User: The target is a C_GCAxxG_C_C family protein from a Clostridiales bacterium.

Target sequence: MENYRKQKAIELFKQGYNCTQAILLAYCDLVDLDEKIAFKISTGFGGGIAKLGKTCGAINAAVMLISLRYAGTEKTDLDSKNKVIEMTRNFIVEFSRNHKGINCAELLTEETDKRYTMHSEKCVNIIDEVCELLKL

Starting minibinder: NQDALLVRRQADGVVDALEFVRRNGSPEAAAIAREEAQADLEYLLKRAQREGDEESIAIVREHMARIN

Predicted structure:
Amino acid sequence: MENYRKQKAIELFKQGYNCTQAILLAYCDLVDLDEKIAFKISTGFGGGIAKLGKTCGAINAAVMLISLRYAGTEKTDLDSKNKVIEMTRNFIVEFSRNHKGINCAELLTEETDKRYTMHSEKCVNIIDEVCELLKL
Amino acid sequence: NQDALLVRRQADGVVDALEFVRRNGSPEAAAIAREEAQADLEYLLKRAQREGDEESIAIVREHMARIN
Repeated sequence: MENYRKQKAIELFKQGYNCTQAILLAYCDLVDLDEKIAFKISTGFGGGIAKLGKTCGAINAAVMLISLRYAGTEKTDLDSKNKVIEMTRNFIVEFSRNHKGINCAELLTEETDKRYTMHSEKCVNIIDEVCELLKL
Repeated sequence: NQDALLVRRQADGVVDALEFVRRNGSPEAAAIAREEAQADLEYLLKRAQREGDEESIAIVREHMARIN
């Protein structure tokens, strides 16, 4: 168990933070992101964007962290932009190998009844996987 | 009724998130989660009422009874 940031994210999620908040708060110092800003900017992403079951909040957090870690600050810096896009694509491709998609609705669907159920225990597993795939 | 299915899914998620924090979090976190669940269900209820969706109203009220 080398990934103490993953464990921090899971603990925060258990304390009621949404999955985006949990991951951003666990990683924010690594990317020089103020903790209060990390909390605020992630608030709307919980439950697959405002609890609508869209893009998984853990994936959204990973994309934000990749951007914060590697993006440049100038519009004309095409090299850093292309690198961030490539890293983000690779992250999504790797995550998607074992999943139906990247939306909470797709990730949390019970096989037997096809009913969407937001299953927080499955979100713990998603957070674990995202943090393990995330190479910052 | 596709609207009622979506509302049930959303309400199920609200209760699941609360129960998860009750099982795993501190009593203080669980108390906050309960208030958040109440607010989320109240929002769903008001939306169902605006739409006149009686099936959704019943679903949300059922879930509100479960979070005490």

Every structure and binding outcome here is predicted, and none is measured.

With the starting binder as the template, what is the expected effect of R9I, E35A and S56V?

Model: They are expected to diminish binding. In the template, binder Arg9 on helix 1 lies against target Tyr116, while Glu35 on helix 2 and Ser56 on helix 3 make no lasting contact. The mutant cannot be placed reliably, and no single substitution can be blamed.

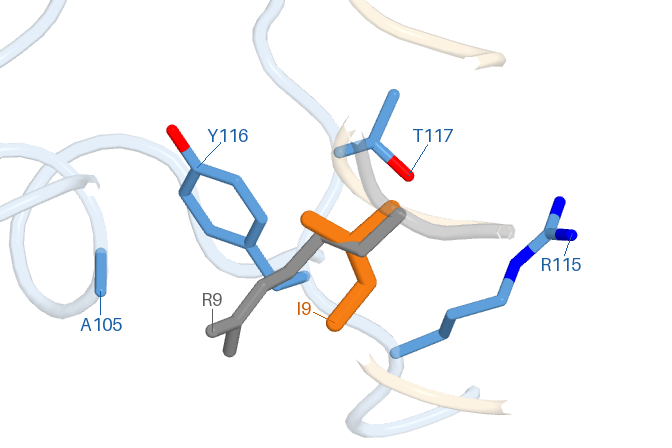
R9I overlaid on the template's pose near target Arg115 and Tyr116, with the old side chain gray, the new one orange and target residues blue. The close-ups each come from a single predicted structure, whose polar contacts are dashed; the text follows the consensus of the predictions, so the two can differ.

User: How's binding affected by A17K?

Model: Positively, by prediction. Binder Ala17 on helix 1 only grazes target Ser120. Lysine reaches target Phe13 and Gly16 and hydrogen-bonds to the Tyr17 backbone, so its long chain and terminal amine seem to suit this spot. The pose shifts, bringing binder Phe20 against target Met118 and breaking the salt bridge from binder Arg23 to target Glu121. This mutant becomes the template.

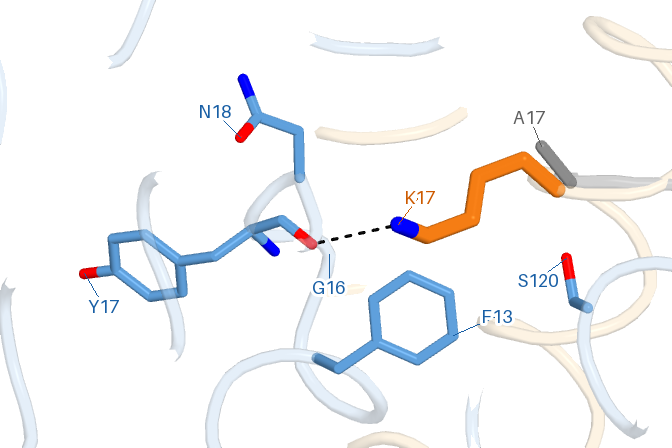
A17K beside target Phe13, Gly16, Tyr17 and Ser120.

User: Explain briefly how F20I with Q38K changes binding.

Model: The pair sharply erodes predicted binding. Binder Phe20 on helix 1 nestles among target Phe13, Lys14, Met118, Ser120, Glu121 and Val124, whereas binder Gln38 on helix 2 has no stable partner. The mutant finds no dependable pose. Losing the ring is the likelier cause, though the pair doesn't isolate it.

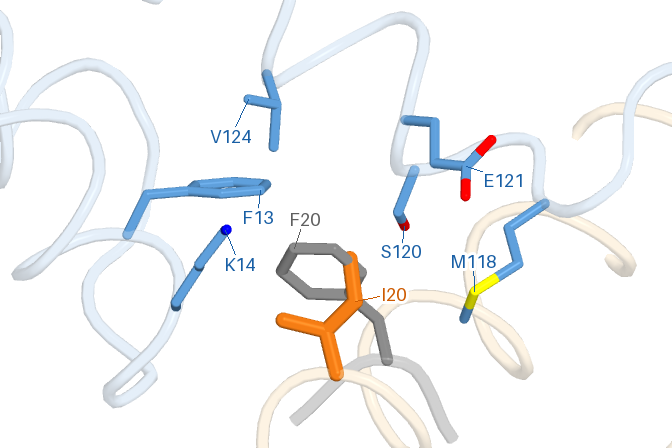
F20I among target Phe13, Lys14, Met118 and Val124.

User: Would a mutant with R9E and E36Q beat the template?

Model: Probably not; it is predicted to fall short. Binder Arg9 hydrogen-bonds to the backbone of target Leu52, and binder Glu36 on helix 2 brushes target Gly16. Neither replacement holds a contact. Glutamate cannot donate arginine's hydrogen bond, which may contribute.

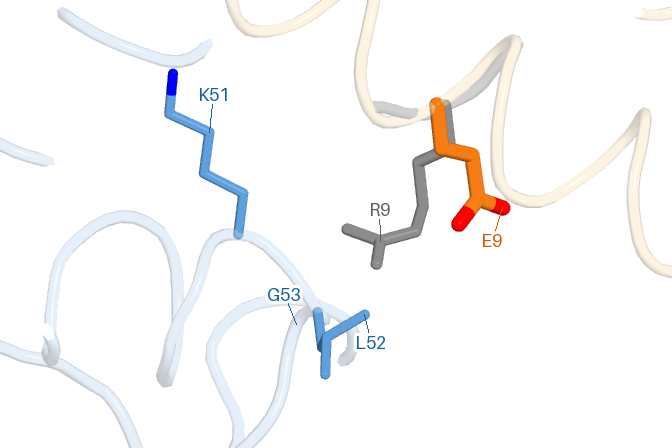
R9E near target Lys51, Leu52 and Gly53.

User: Is a mutant with R9Y, G13R and V14S a stronger binder or a weaker one?

Model: A stronger one, as modelled. Binder Tyr9 trades arginine's bond for one to the target Gly47 backbone and rests against Lys51, Gly53 and Ala105. Binder Arg13 reaches target Leu108, where glycine offers nothing, while binder Ser14 keeps little of valine's contact with target Lys51. The two larger side chains on helix 1 plausibly fill open space, but neither is tested alone. All three substitutions carry forward.

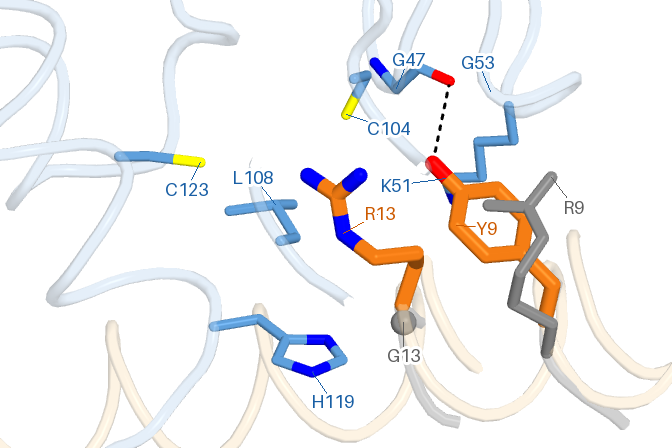
R9Y and G13R near target Gly47, Lys51, Gly53 and Leu108.

User: What should I expect from F20I alone?

Model: It is expected to diminish binding. Isoleucine keeps target Lys14 and Ser120 but loses Phe13, Met118, Glu121 and Val124, suggesting that it cannot span the patch the ring covers. Binder Tyr9 also shifts from target Gly47 and Lys51 toward Cys104 and Leu108.

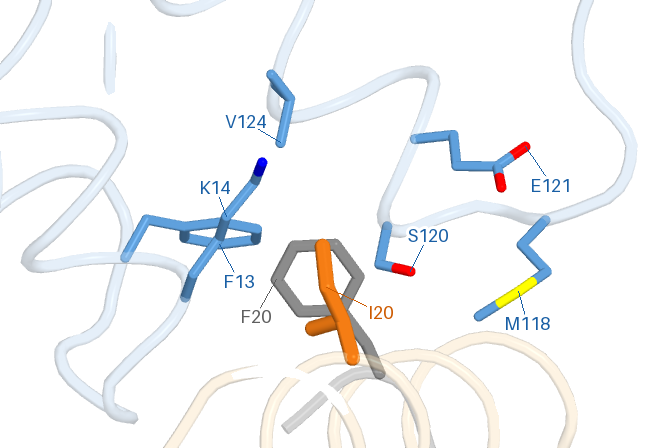
F20I with target Phe13, Lys14, Ser120 and Glu121.

User: How's binding affected by F20A?

Model: Very negatively, in the prediction. A methyl group replaces the ring that spans target Phe13, Met118 and their neighbours, and no reliable pose emerges. Alanine falls further than isoleucine on this template, which suggests that hydrophobic bulk matters here.

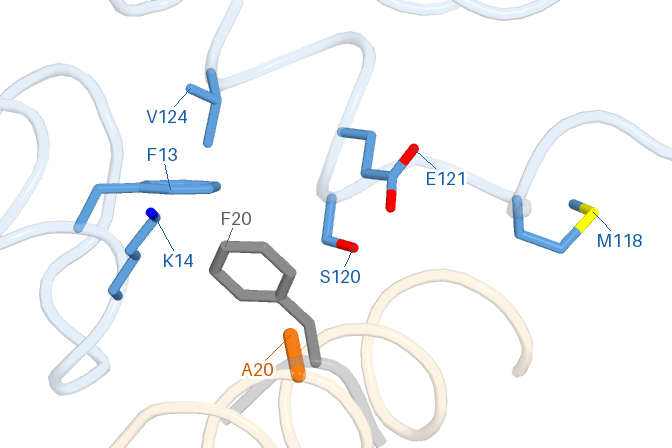
F20A among target Phe13, Lys14, Met118 and Val124.

User: How do R13G, K17S and A48G change binding?

Model: They erode computed binding. Binder Gly13 gives up target Leu108. Binder Ser17 hydrogen-bonds to target His119 but loses lysine's contacts with target Phe13, Gly16 and Tyr17. Binder position 48 on helix 2 stays out of contact. Shorter reach is a plausible cause, although the three effects aren't separated.

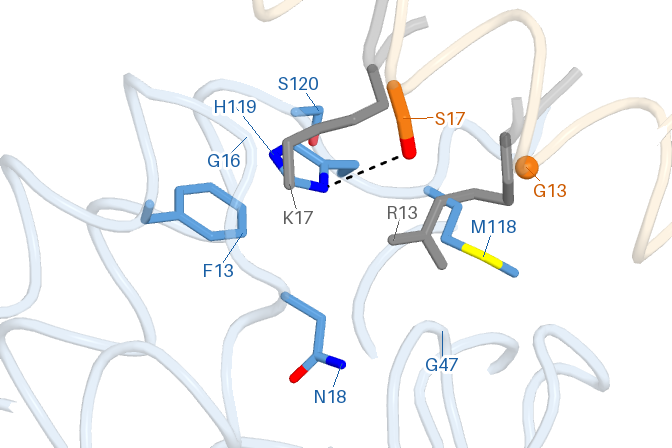
K17S and R13G near target Phe13, Gly16, Met118 and His119.

User: Would a mutant with F20I, A29D and Y43W outdo the template?

Model: Most likely yes, by prediction. On binder helix 2, Trp43 reaches target Leu52, which tyrosine does not hold, and Asp29 sits against target Gln15 as alanine does. Binder Ile20 again covers less than phenylalanine, and Tyr9 again shifts, bonding to the target Ala105 backbone. Since F20I alone hurts, the gain presumably comes from its companions, perhaps the broad indole meeting leucine. This is the new template.

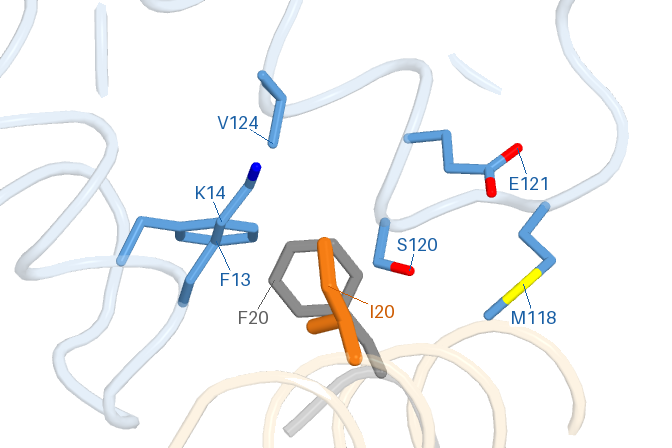
F20I beside target Lys14, Met118, Ser120 and Val124.

User: Does R22E give a stronger binder or a weaker one?

Model: A much weaker one, as modelled. Neither side chain at this helix 1 position steadily touches the target, so contacts don't explain it. The charge reversal might disturb the binder's fold or longer-range electrostatics.

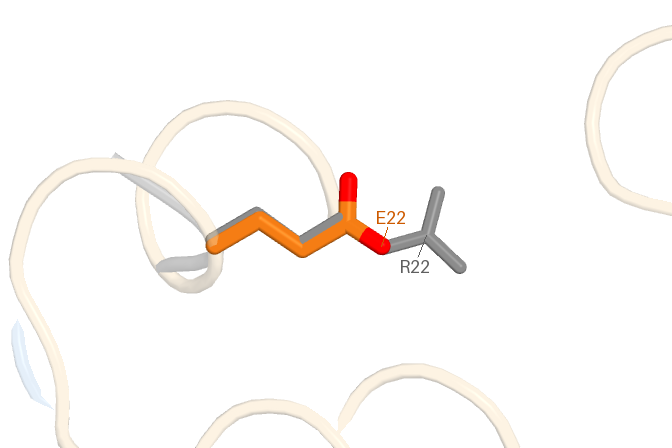
R22E, with no target residue close enough to draw.

User: What is the expected effect of A48G alone?

Model: It is expected to diminish binding. Neither residue engages the target, but binder Val21 loses its contact with target Gly16. Glycine may loosen helix 2 and act indirectly.

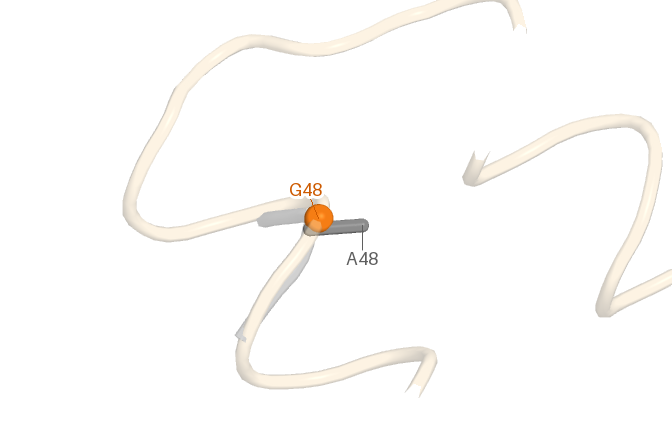
A48G, with no target residue nearby.

User: How's binding affected by R22E and A48G together?

Model: Negatively, by a large predicted margin. Both sites remain off the interface, yet binder Tyr9 loses its bond to target Ala105 and its contact with Thr109, and binder Arg13 leaves target Gly47. The effect appears to be indirect.

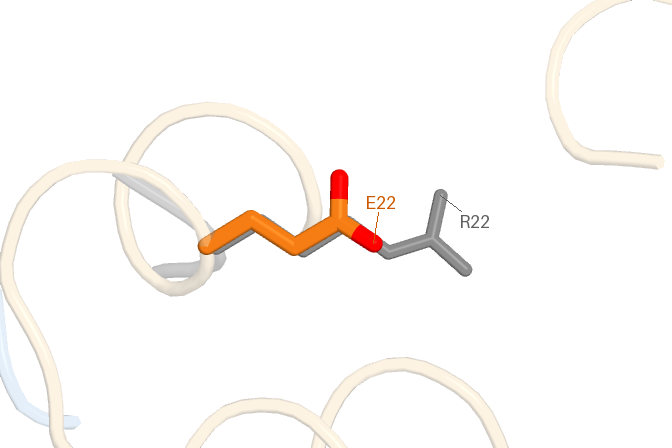
R22E, with no target residue within drawing range.

User: Briefly, how do D16N, R23K and D40N change binding?

Model: They severely erode modelled binding. Binder Asn40 on helix 2 still touches target Lys51 but lacks aspartate's salt bridge. On helix 1, Asn16 bonds to target His119 but loses Met118 and aspartate's backbone-mediated bonds with His119 and Ser120. Binder Lys23 drops arginine's faint contacts. Neutralizing the aspartates is a likely cause, though neither is isolated.

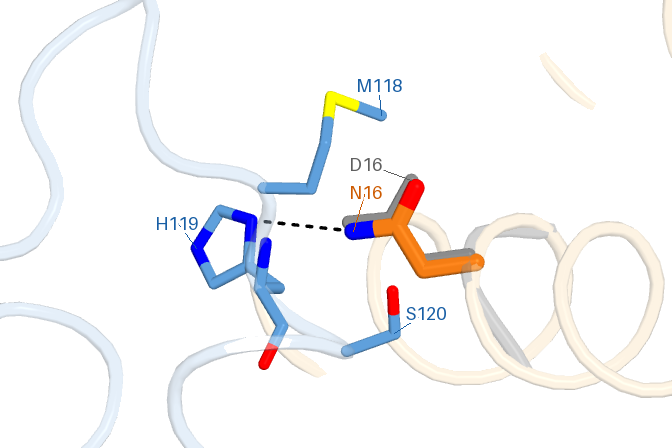
D16N beside target Met118, His119 and Ser120.

User: If built, would a mutant with D12A, R13K and D40W beat the template?

Model: Probably not; it is predicted to fall far short. Binder Arg13 touches target Gly47, Lys51, Leu108 and His119 and bonds to the Lys51 backbone; lysine retains only Leu108. Binder Trp40 meets target Lys51 without a salt bridge, and binder position 12 skims target His119 either way. Losing the flat guanidinium and the charge pair may both matter.

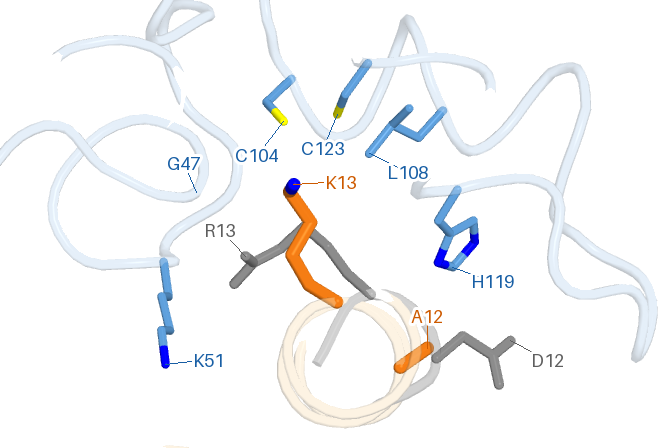
R13K and D12A near target Gly47, Lys51, Leu108 and His119.

User: Which describes L6W with K46E: stronger than the template, or weaker?

Model: Stronger, by prediction. Binder Trp6 on helix 1 just brushes target Leu52, where leucine has no steady contact, and binder Asp12 settles against target His119. Position 46 on binder helix 2 has no partner before or after. These small changes don't clearly explain the gain. Both substitutions join the template.

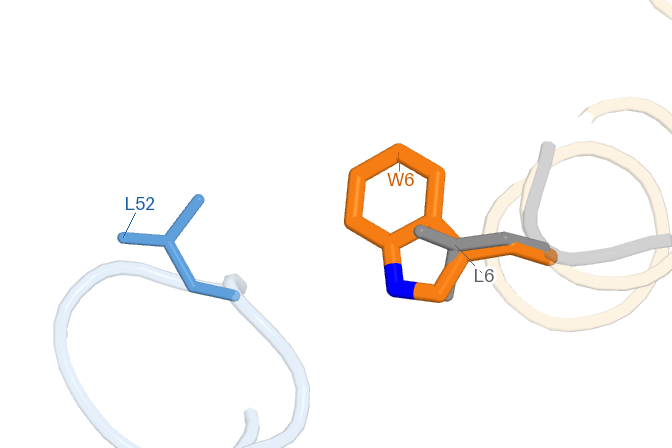
L6W beside target Leu52.

User: What effect is K17N expected to have?

Model: It is expected to diminish binding. Asparagine only grazes target Phe13 and Ser120, giving up lysine's packing and its bond to the target Tyr17 backbone. Like alanine and serine, it seems too short for that loop.

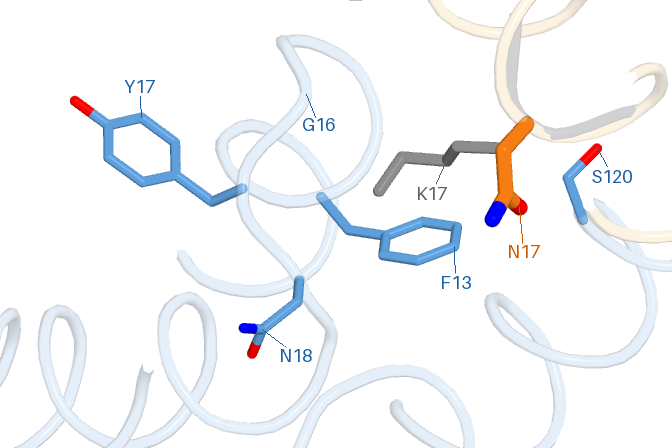
K17N near target Phe13, Gly16, Tyr17 and Ser120.

User: How's binding affected by I20E with D29N?

Model: Very negatively, as computed. Binder Glu20 keeps isoleucine's contacts with target Lys14 and Ser120 and adds a hydrogen bond to Ser120. Binder Asn29 hydrogen-bonds to target Gln15, where aspartate simply rests. However, binder Asp12 loses target His119, and binder Asp16 loses its bond to target Ser120. The new bonds may not repay the cost of placing a charge where hydrophobic bulk is favored.

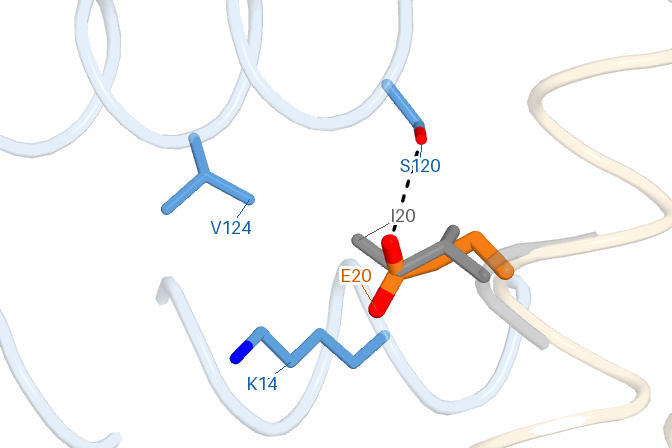
I20E near target Lys14, Ser120 and Val124.

User: Which design is best overall?

Model: The template carrying L6W, R9Y, G13R, V14S, A17K, F20I, A29D, Y43W and K46E. It has a confidently modelled interface and is predicted to bind far better than the start.

Its sequence: NQDALWVRYQADRSVDKLEIVRRNGSPEDAAIAREEAQADLEWLLERAQREGDEESIAIVREHMARIN

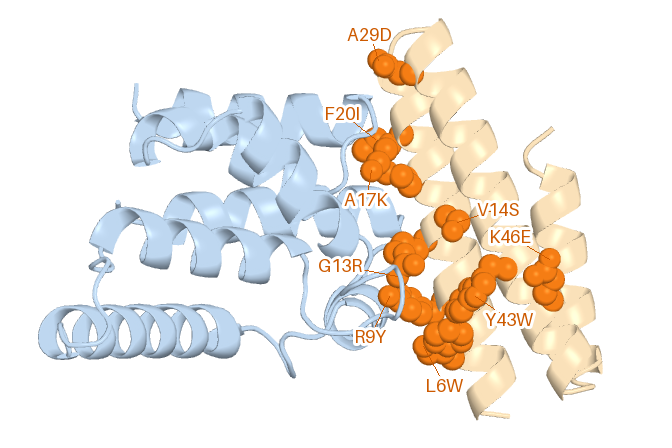
The final complex, with the target pale blue, the binder pale orange and substituted side chains as orange spheres.

User: What does this target want from a binder?

Model: The predictions favor long side chains on helix 1 that both pack and bond to the target's backbone. Binder Lys17, reaching target Phe13, Gly16 and Tyr17, has the cleanest support. Binder Tyr9 by target Ala105 and binder Arg13 by target Gly47 and Lys51 fit the same pattern. Binder position 20 prefers hydrophobic bulk, and phenylalanine beats isoleucine in direct comparison, even though the best design carries isoleucine.

Grouped substitutions also suggest keeping binder Asp16 by target His119 and Ser120, binder Asp40 paired with target Lys51, and binder Trp43 against target Leu52.

The predictions disfavor short residues at binder position 17, alanine at 20 and probably glutamate there. They also disfavor glutamate at 22 and glycine at 48, although neither position holds a contact with the target.